# Mutating a nanobody against a bacterial DUF2283 domain-containing protein

Target sequence: MKIEYDKEADALYIQLREAYVSDNIDIEEGITVDLDEKRHIVGIEVLDASKKLSLKDLVNITIENLPIEKVETSTV

Starting nanobody (VHH) sequence: EVQLVESGGGLVQPGRSLTLSCAASGFNFRPSYMGWYRQAPGKQRELVAAIIYGVTTYADSVKGRFTISRDNAKNSIYLQMNSLRPEDTALYYCAAKPPFDDELYWGQGTQVTVSS

This is the structural model for those sequences.
Amino acid sequence: MKIEYDKEADALYIQLREAYVSDNIDIEEGITVDLDEKRHIVGIEVLDASKKLSLKDLVNITIENLPIEKVETSTV
Amino acid sequence: EVQLVESGGGLVQPGRSLTLSCAASGFNFRPSYMGWYRQAPGKQRELVAAIIYGVTTYADSVKGRFTISRDNAKNSIYLQMNSLRPEDTALYYCAAKPPFDDELYWGQGTQVTVSS
Repeated sequence: MKIEYDKEADALYIQLREAYVSDNIDIEEGITVDLDEKRHIVGIEVLDASKKLSLKDLVNITIENLPIEKVETSTV
Repeated sequence: EVQLVESGGGLVQPGRSLTLSCAASGFNFRPSYMGWYRQAPGKQRELVAAIIYGVTTYADSVKGRFTISRDNAKNSIYLQMNSLRPEDTALYYCAAKPPFDDELYWGQGTQVTVSS
């Protein structure tokens, strides 16, 4: 999962998986979901991100209850 | 491979209009930054107009005269240039920055000359 902030557009892009974006759907004002050709989610576009989120909070992501027993950390 | 192909440049008289087009391929177009830049002889390349996620940005010198637009179905951006002036004379470049890339990709440019 990759997250990019564009300071000039005040927009976040959250890429959930690497795929070609064939379409998008507006869920609400300033929130757009990017879809692949099979209409599966690829990413999320968040406009006016600094008004919707505290950008400082993005540096502190907590994921609770991940079912991880042992993780090999080798990078390939 | 990233390809950007500009078209629509030419010689026009002051006060007239031109529309530039840029056809894009080889990258994920919809979530990418797209922009128009220009370079006059002996000058540095400068931003003219940009669009990302529907947010547009314009250089002060073209605001109110130029309009950038995006057609996701055609993987293309356009620059509508109205009220052209001699100082708009330059080589105009299409540029793209896909998400998570650090650099811009460039087209070959299309010449716009505004002269009497």

Residues are numbered sequentially along each chain, not by an antibody scheme. All structures and outcomes here were computed, and none has been verified by measurement.

The site consisted mostly of target strands, with some adjoining loop residues. In the nanobody's CDR1, Asn28, Arg30 and Pro31 lay along the target stretch from Ala19 to Asn24. In CDR2, Ile52 and Val55 met target Asp6 and Ala9, respectively, while Tyr53 covered a patch around target Ala11 and Leu47. CDR3 brought Lys97, Pro99 and Phe100 to the strands carrying target Glu4 and Tyr13. Each mutant was built on, and compared with, the best design so far, called the working design.

## Tyr53Phe

Tyr53Phe, in CDR2, was predicted to strengthen binding. Both rings packed against target Ala11, Tyr13, Glu45 and Leu47, so the contacts alone did not explain the gain. Phenylalanine lacks tyrosine's hydroxyl, which may have been costly to strip of water on this partly nonpolar patch. The mutation entered the working design.

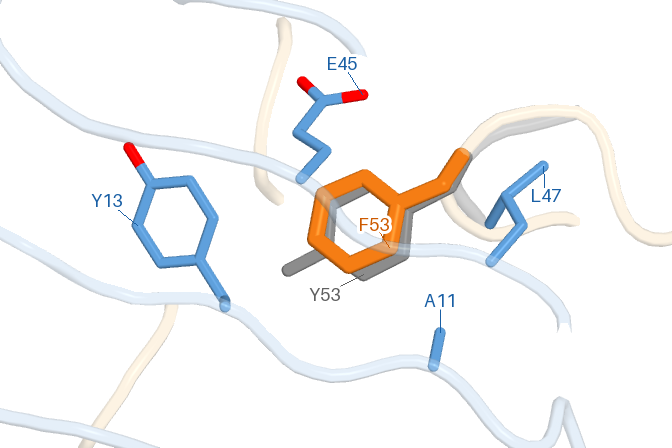
Tyr53Phe, with the old side chain in gray, the new one in orange, and target Ala11, Tyr13, Glu45 and Leu47 in blue. The close-ups each come from a single predicted structure, whose polar contacts are dashed; the text goes by what most predictions agree on, which may be fewer bonds.

## Pro99Ser

Predicted affinity decreased sharply with Pro99Ser in CDR3. The proline had rested against target Tyr13, whereas the mutant could not be placed reliably on the target. Proline offers a nonpolar ring and restricts the backbone, and the polar, more flexible serine probably gave up both advantages. Pro99 stayed.

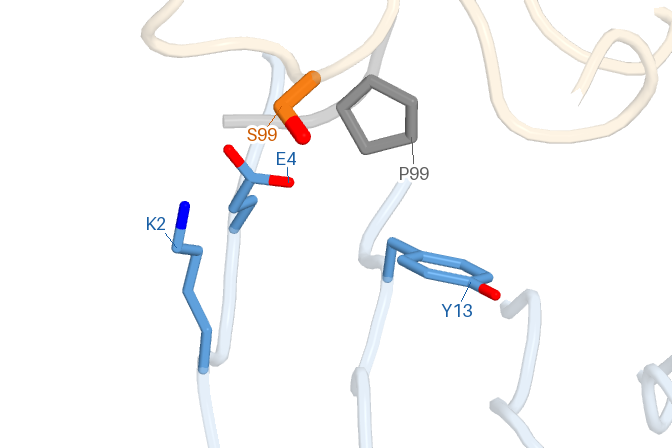
Pro99Ser beside target Lys2, Glu4 and Tyr13.

## Phe100Tyr

The CDR3 mutation Phe100Tyr was computed to be highly unfavorable. Phe100 had packed against target Lys2, Ile3, Glu4, Tyr13 and Gln15, with a hydrogen bond from its backbone to Glu4. With tyrosine, no dependable binding arrangement emerged. That a single added hydroxyl mattered so much suggested a closely fitted ring, and phenylalanine was retained.

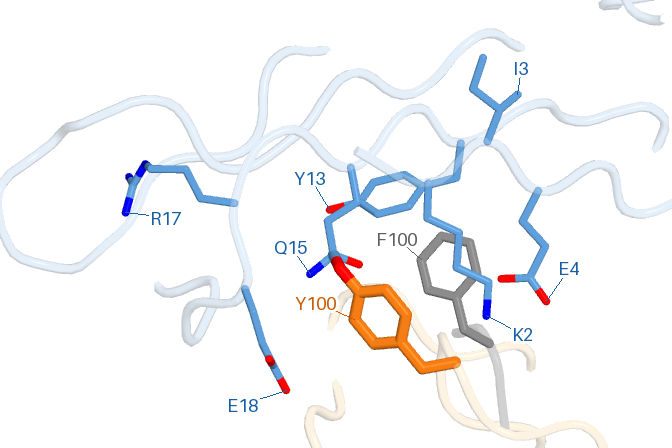
Phe100Tyr among target residues including Lys2, Glu4, Tyr13 and Gln15.

## Ile52Leu and Phe100Ile

Together, Ile52Leu in CDR2 and Phe100Ile in CDR3 were expected to reduce affinity greatly. In the working design, Ile52 only grazed target Asp6 and Ala9, while Phe100 lay broadly across the strands. The mutant's position on the target was uncertain. Loss of the aromatic ring seemed the likelier cause, although this pair alone could not show that. Neither mutation was kept.

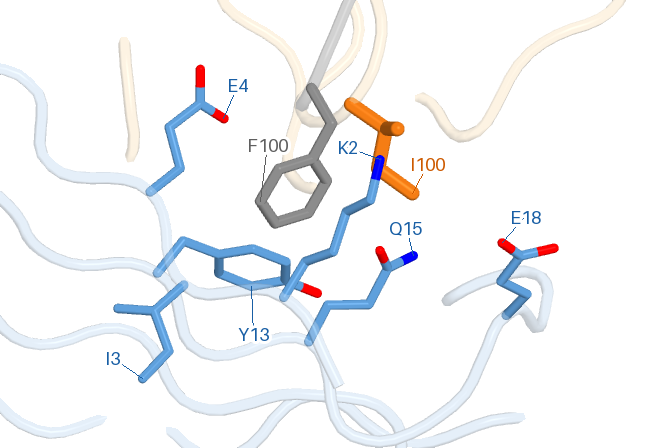
Phe100Ile from the double mutant, with target Lys2, Ile3, Glu4, Tyr13, Gln15 and Glu18.

## Phe100Ile

On its own, Phe100Ile was predicted to destabilize the complex severely. The packing around target Glu4 and Tyr13 gave way to an ill-defined interface, so Ile52Leu was not needed to explain the previous result. Isoleucine is hydrophobic, but its shorter, branched shape probably could not stand in for a flat ring. The mutant was discarded.

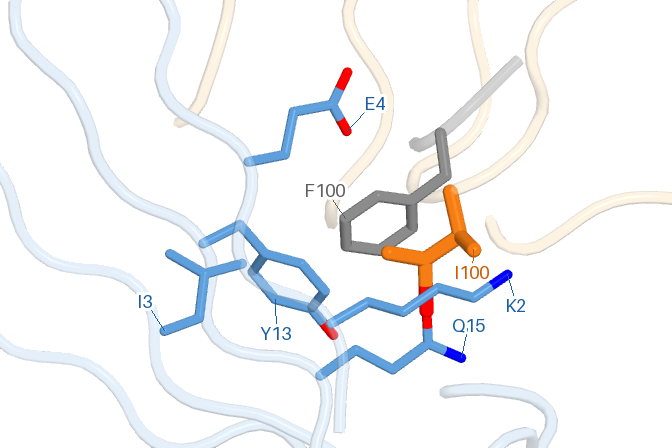
Phe100Ile alone, with target Lys2, Ile3, Glu4, Tyr13 and Gln15.

## Arg30Leu and Lys97Tyr

Combining Arg30Leu in CDR1 with Lys97Tyr in CDR3 caused a large decrease in predicted affinity. Arg30 had lain along target Val21, Ser22 and Asp23, hydrogen-bonding to the Ser22 backbone and to Asn24. Lys97 had formed a salt bridge with target Glu4. The mutant had no convincing bound orientation. Removing two positive charges near an acidic surface may have hurt, but their effects could not be separated, and both mutations were dropped.

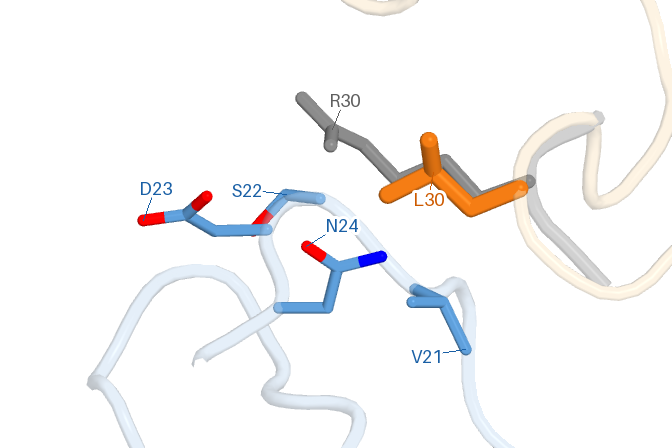
Arg30Leu next to target Val21, Ser22, Asp23 and Asn24.

## Phe53Tyr and Lys97Glu

The reversion Phe53Tyr, paired with Lys97Glu, was predicted to weaken binding. Tyr53 still met target Ala11, Glu45 and Leu47 but lost Tyr13. Glu97 lost the salt bridge to target Glu4 and found no lasting partner. Binder Arg30 also shifted, leaving target Val21 and Ser22 to pack against Asn24 and form a salt bridge with Glu45.

Tyrosine had already been the less favored ring at position 53, and repulsion between binder Glu97 and target Glu4 may have added to the cost. The working design kept Phe53 and Lys97.

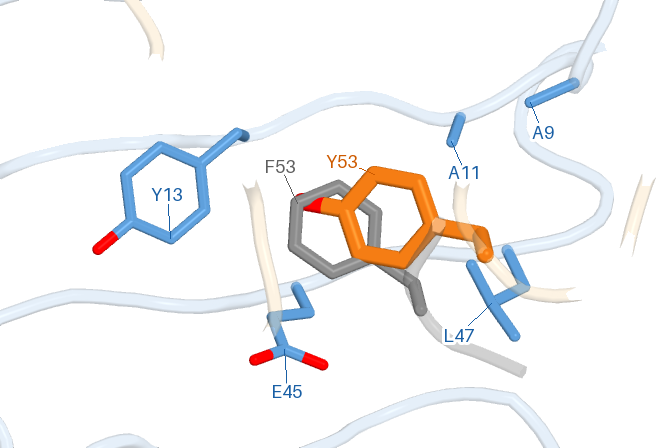
Phe53Tyr with target Ala9, Ala11, Tyr13, Glu45 and Leu47.

## Arg30Ser and Pro99His

The mutant carrying Arg30Ser and Pro99His was computed to be very unfavorable. Its placement was too doubtful for new contacts to be assigned. Serine probably could not match arginine's reach along target Val21 to Asn24, and histidine may have disturbed the loop where proline had met target Tyr13. Either could have been responsible, and neither was carried forward.

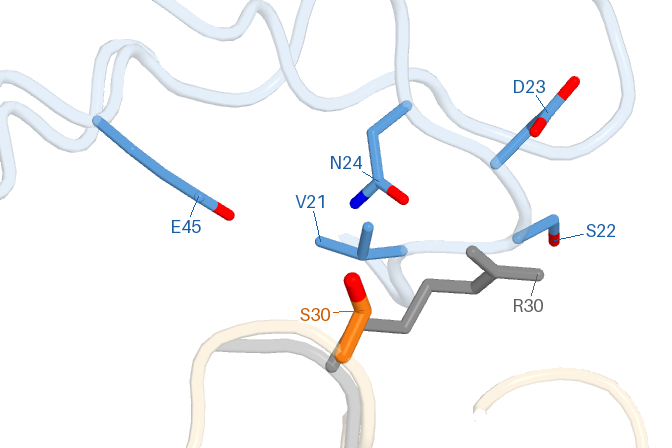
Arg30Ser, with the mutant laid onto the earlier design's pose, near target Val21 to Asn24 and Glu45.

## Phe27Trp

In CDR1, Phe27Trp was expected to reduce affinity markedly. Phe27 had only brushed target Tyr20, yet the mutant lacked a well-defined binding mode. So marginal a contact did not account for the loss. This position often helps support the fold of CDR1, which the larger ring may have distorted. Phe27 remained.

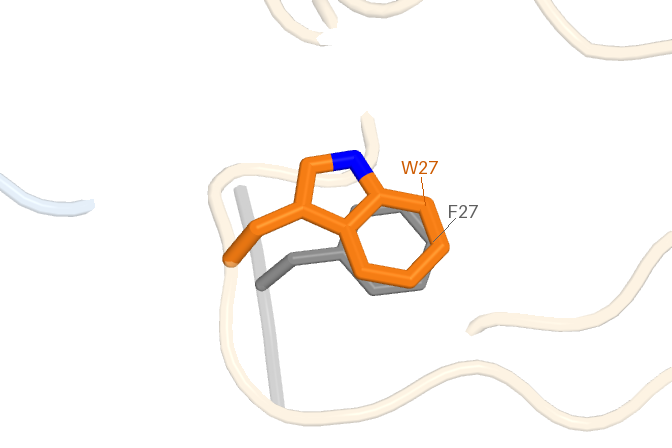
Phe27Trp, with no target residue close enough to be drawn.

## Pro99Trp

Pro99Trp was predicted to destabilize the complex. Proline's contact with target Tyr13 was not replaced by any trustworthy arrangement. The penalty was smaller than with serine, but a small polar residue and a large aromatic one had now both fallen short. This pointed to proline's compact shape or backbone restraint as the useful feature, and it was retained.

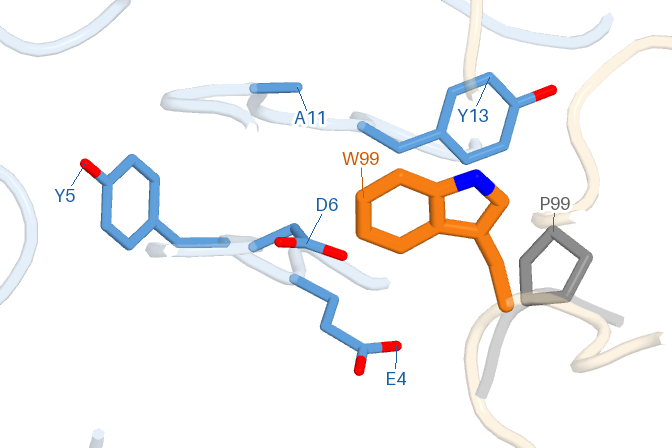
Pro99Trp near target Glu4, Tyr5, Asp6, Ala11 and Tyr13.

## Ile52Arg

Predicted affinity increased with Ile52Arg in CDR2. Where isoleucine had made only glancing contact with target Asp6 and Ala9, arginine formed salt bridges with Glu4 and Asp6. Alternate residues on a strand point the same way, so a long, positively charged side chain can reach both.

Binder Lys97 lost its own salt bridge to target Glu4, and binder Val55 lost a contact with target Leu47. The new pairing apparently outweighed those losses, and Arg52 joined Phe53 in the working design.

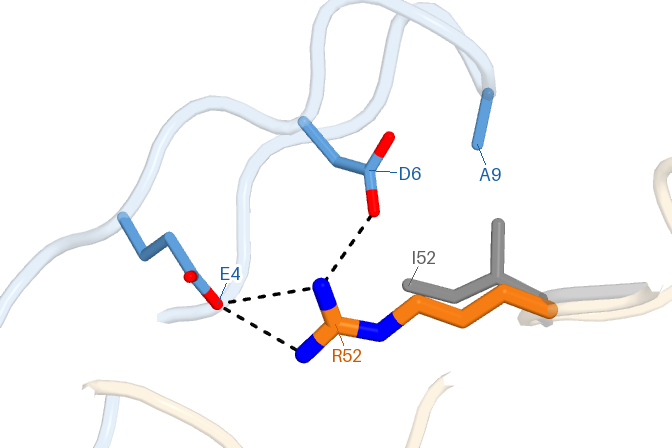
Ile52Arg with target Glu4, Asp6 and Ala9.

## Phe100Gln

Phe100Gln was predicted to weaken binding substantially. The ring had still been seated against target Lys2, Ile3, Glu4, Tyr13 and Gln15, and without it the nanobody's orientation was unresolved. Glutamine can form hydrogen bonds, but it presumably lacked the broad, rigid surface that suited this spot. The mutation was set aside.

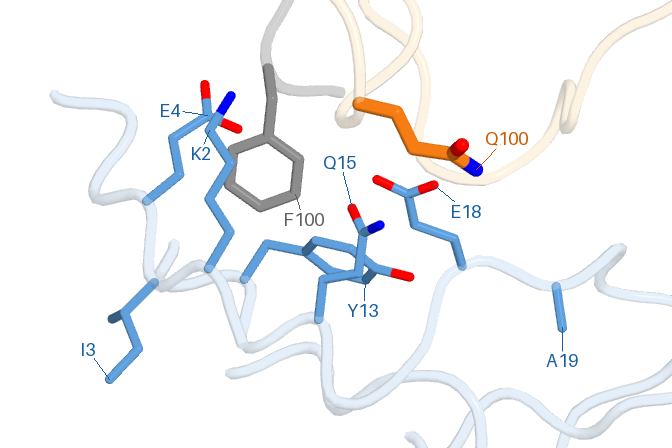
Phe100Gln among target residues including Lys2, Ile3, Glu4, Tyr13 and Gln15.

## Arg30Trp and Pro31Val

The adjacent CDR1 mutations Arg30Trp and Pro31Val were expected to enhance affinity. In the working design, Arg30 had packed along target Val21, Ser22 and Asp23 and hydrogen-bonded to the Ser22 backbone. Trp30 gave up that bond but extended the packing to Asn24. Val31 touched target Tyr13 and Val21, as proline had, while binder Asn28 stopped packing against Val21.

The wide indole ring may have covered this stretch better, and valine may have let the loop adjust. The gain could be credited only to the pair, and both were carried forward.

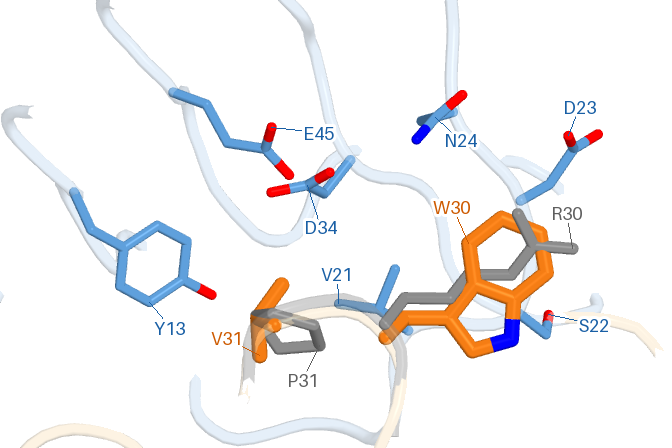
Arg30Trp and Pro31Val with target Tyr13, Val21 to Asn24, Asp34 and Glu45.

## Phe100Glu

A steep decrease in predicted affinity followed Phe100Glu. Phenylalanine had supplied its usual packing and a backbone hydrogen bond to target Glu4, whereas glutamate yielded no credible model of the complex. Besides removing the ring, it would have brought a negative charge close to Glu4, a likely further penalty. Phe100 stayed.

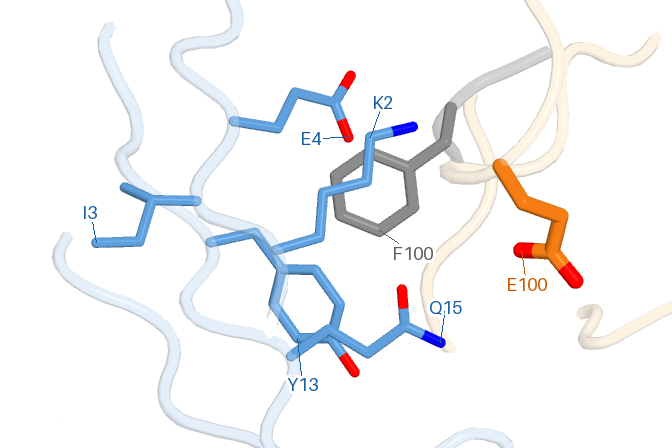
Phe100Glu beside target Lys2, Ile3, Glu4, Tyr13 and Gln15.

## Asp101Ser

Asp101Ser, in CDR3, left predicted affinity essentially unchanged. Neither aspartate nor serine made a persistent contact with the target, which was consistent with a side chain lying outside the interface despite being next to binder Phe100. The working design kept Asp101.

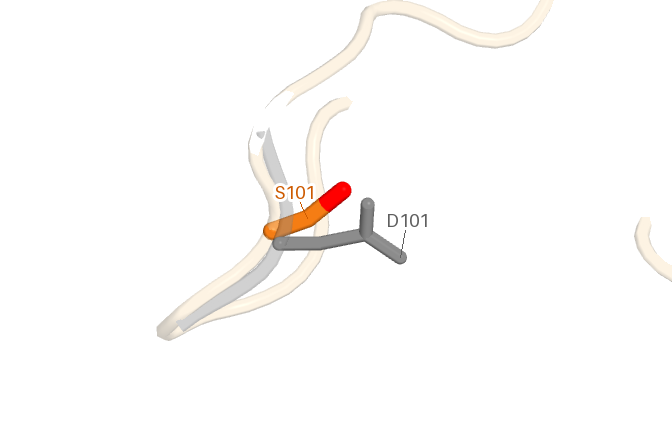
Asp101Ser, with no target residue near enough to appear.

## Trp30Gln and Phe100Ser

Trp30Gln and Phe100Ser together were computed to be strongly unfavorable. Trp30 had covered target Val21 to Asn24, and Phe100 the strands around target Glu4 and Tyr13. With smaller polar residues at both places, the binding geometry became uncertain. Earlier mutants suggested that losing Phe100 could have sufficed, but neither mutation was tested alone. Both were rejected.

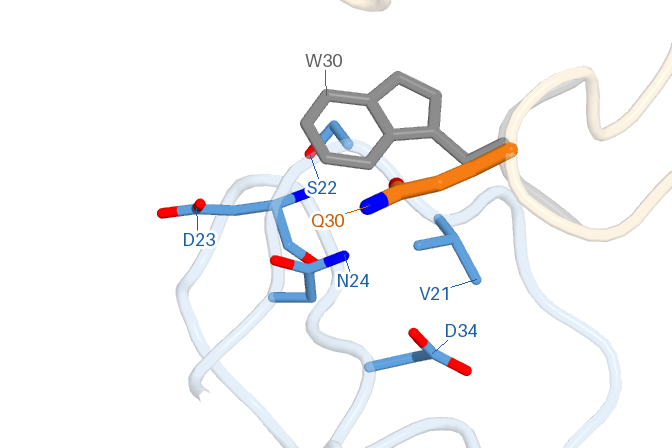
Trp30Gln, with the mutant superimposed on the earlier design's pose, near target Val21 to Asn24 and Asp34.

## Trp30Ser

The single mutation Trp30Ser was expected to reduce affinity. Tryptophan's packing along target Val21 to Asn24 shrank to a faint contact between serine and Val21, and binder Val31 lost its contact with Val21. This supported a role for a large side chain at position 30, without showing whether tryptophan alone was better than arginine. Trp30 was kept.

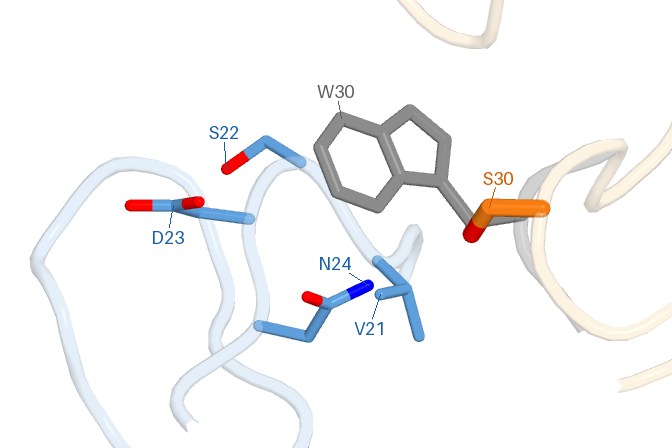
Trp30Ser with target Val21, Ser22, Asp23 and Asn24.

## The final design

The best design combined Arg30Trp, Pro31Val, Ile52Arg and Tyr53Phe. It was predicted to bind far more strongly than the starting nanobody, although confidence in its modelled interface was only moderate.

Final sequence: EVQLVESGGGLVQPGRSLTLSCAASGFNFWVSYMGWYRQAPGKQRELVAAIRFGVTTYADSVKGRFTISRDNAKNSIYLQMNSLRPEDTALYYCAAKPPFDDELYWGQGTQVTVSS

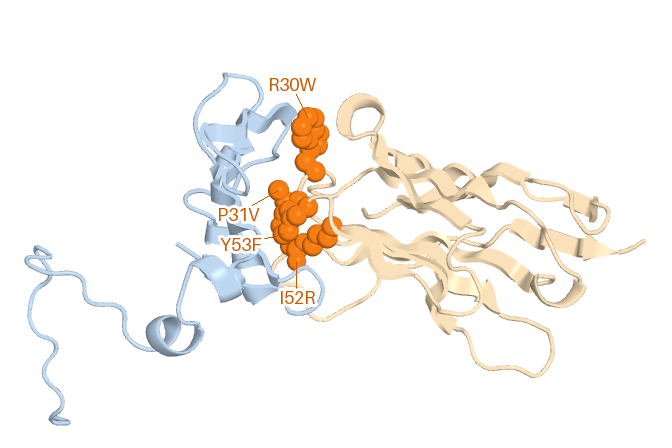
The whole final complex, with the target in pale blue, the binder in pale orange and the side chains that differ from the start as orange spheres.

## What this target wants from a binder

The predictions favored nonpolar packing around target Tyr13, supplied by binder Val31, Phe53, Pro99 and Phe100. Phenylalanine was preferred to tyrosine at both 53 and 100. Beside this core, they favored arginine at binder position 52 to pair with target Glu4 and Asp6. Along target Val21 to Asn24, they favored a large side chain at binder position 30, with Trp30 and Val31 the best combination tried. Binder Asn28 completed the interface through hydrogen bonds to the backbone of target Ala19 and Val21, as did binder Val55 against target Ala9.

The predictions argued most strongly against replacing binder Phe100, whether with an aliphatic, polar or acidic residue or even tyrosine. They also disfavored replacing Pro99, enlarging Phe27 to tryptophan and shrinking Trp30 to serine. Lys97 was never mutated alone, so its importance remained unsettled, while Asp101 accepted serine with little computed effect.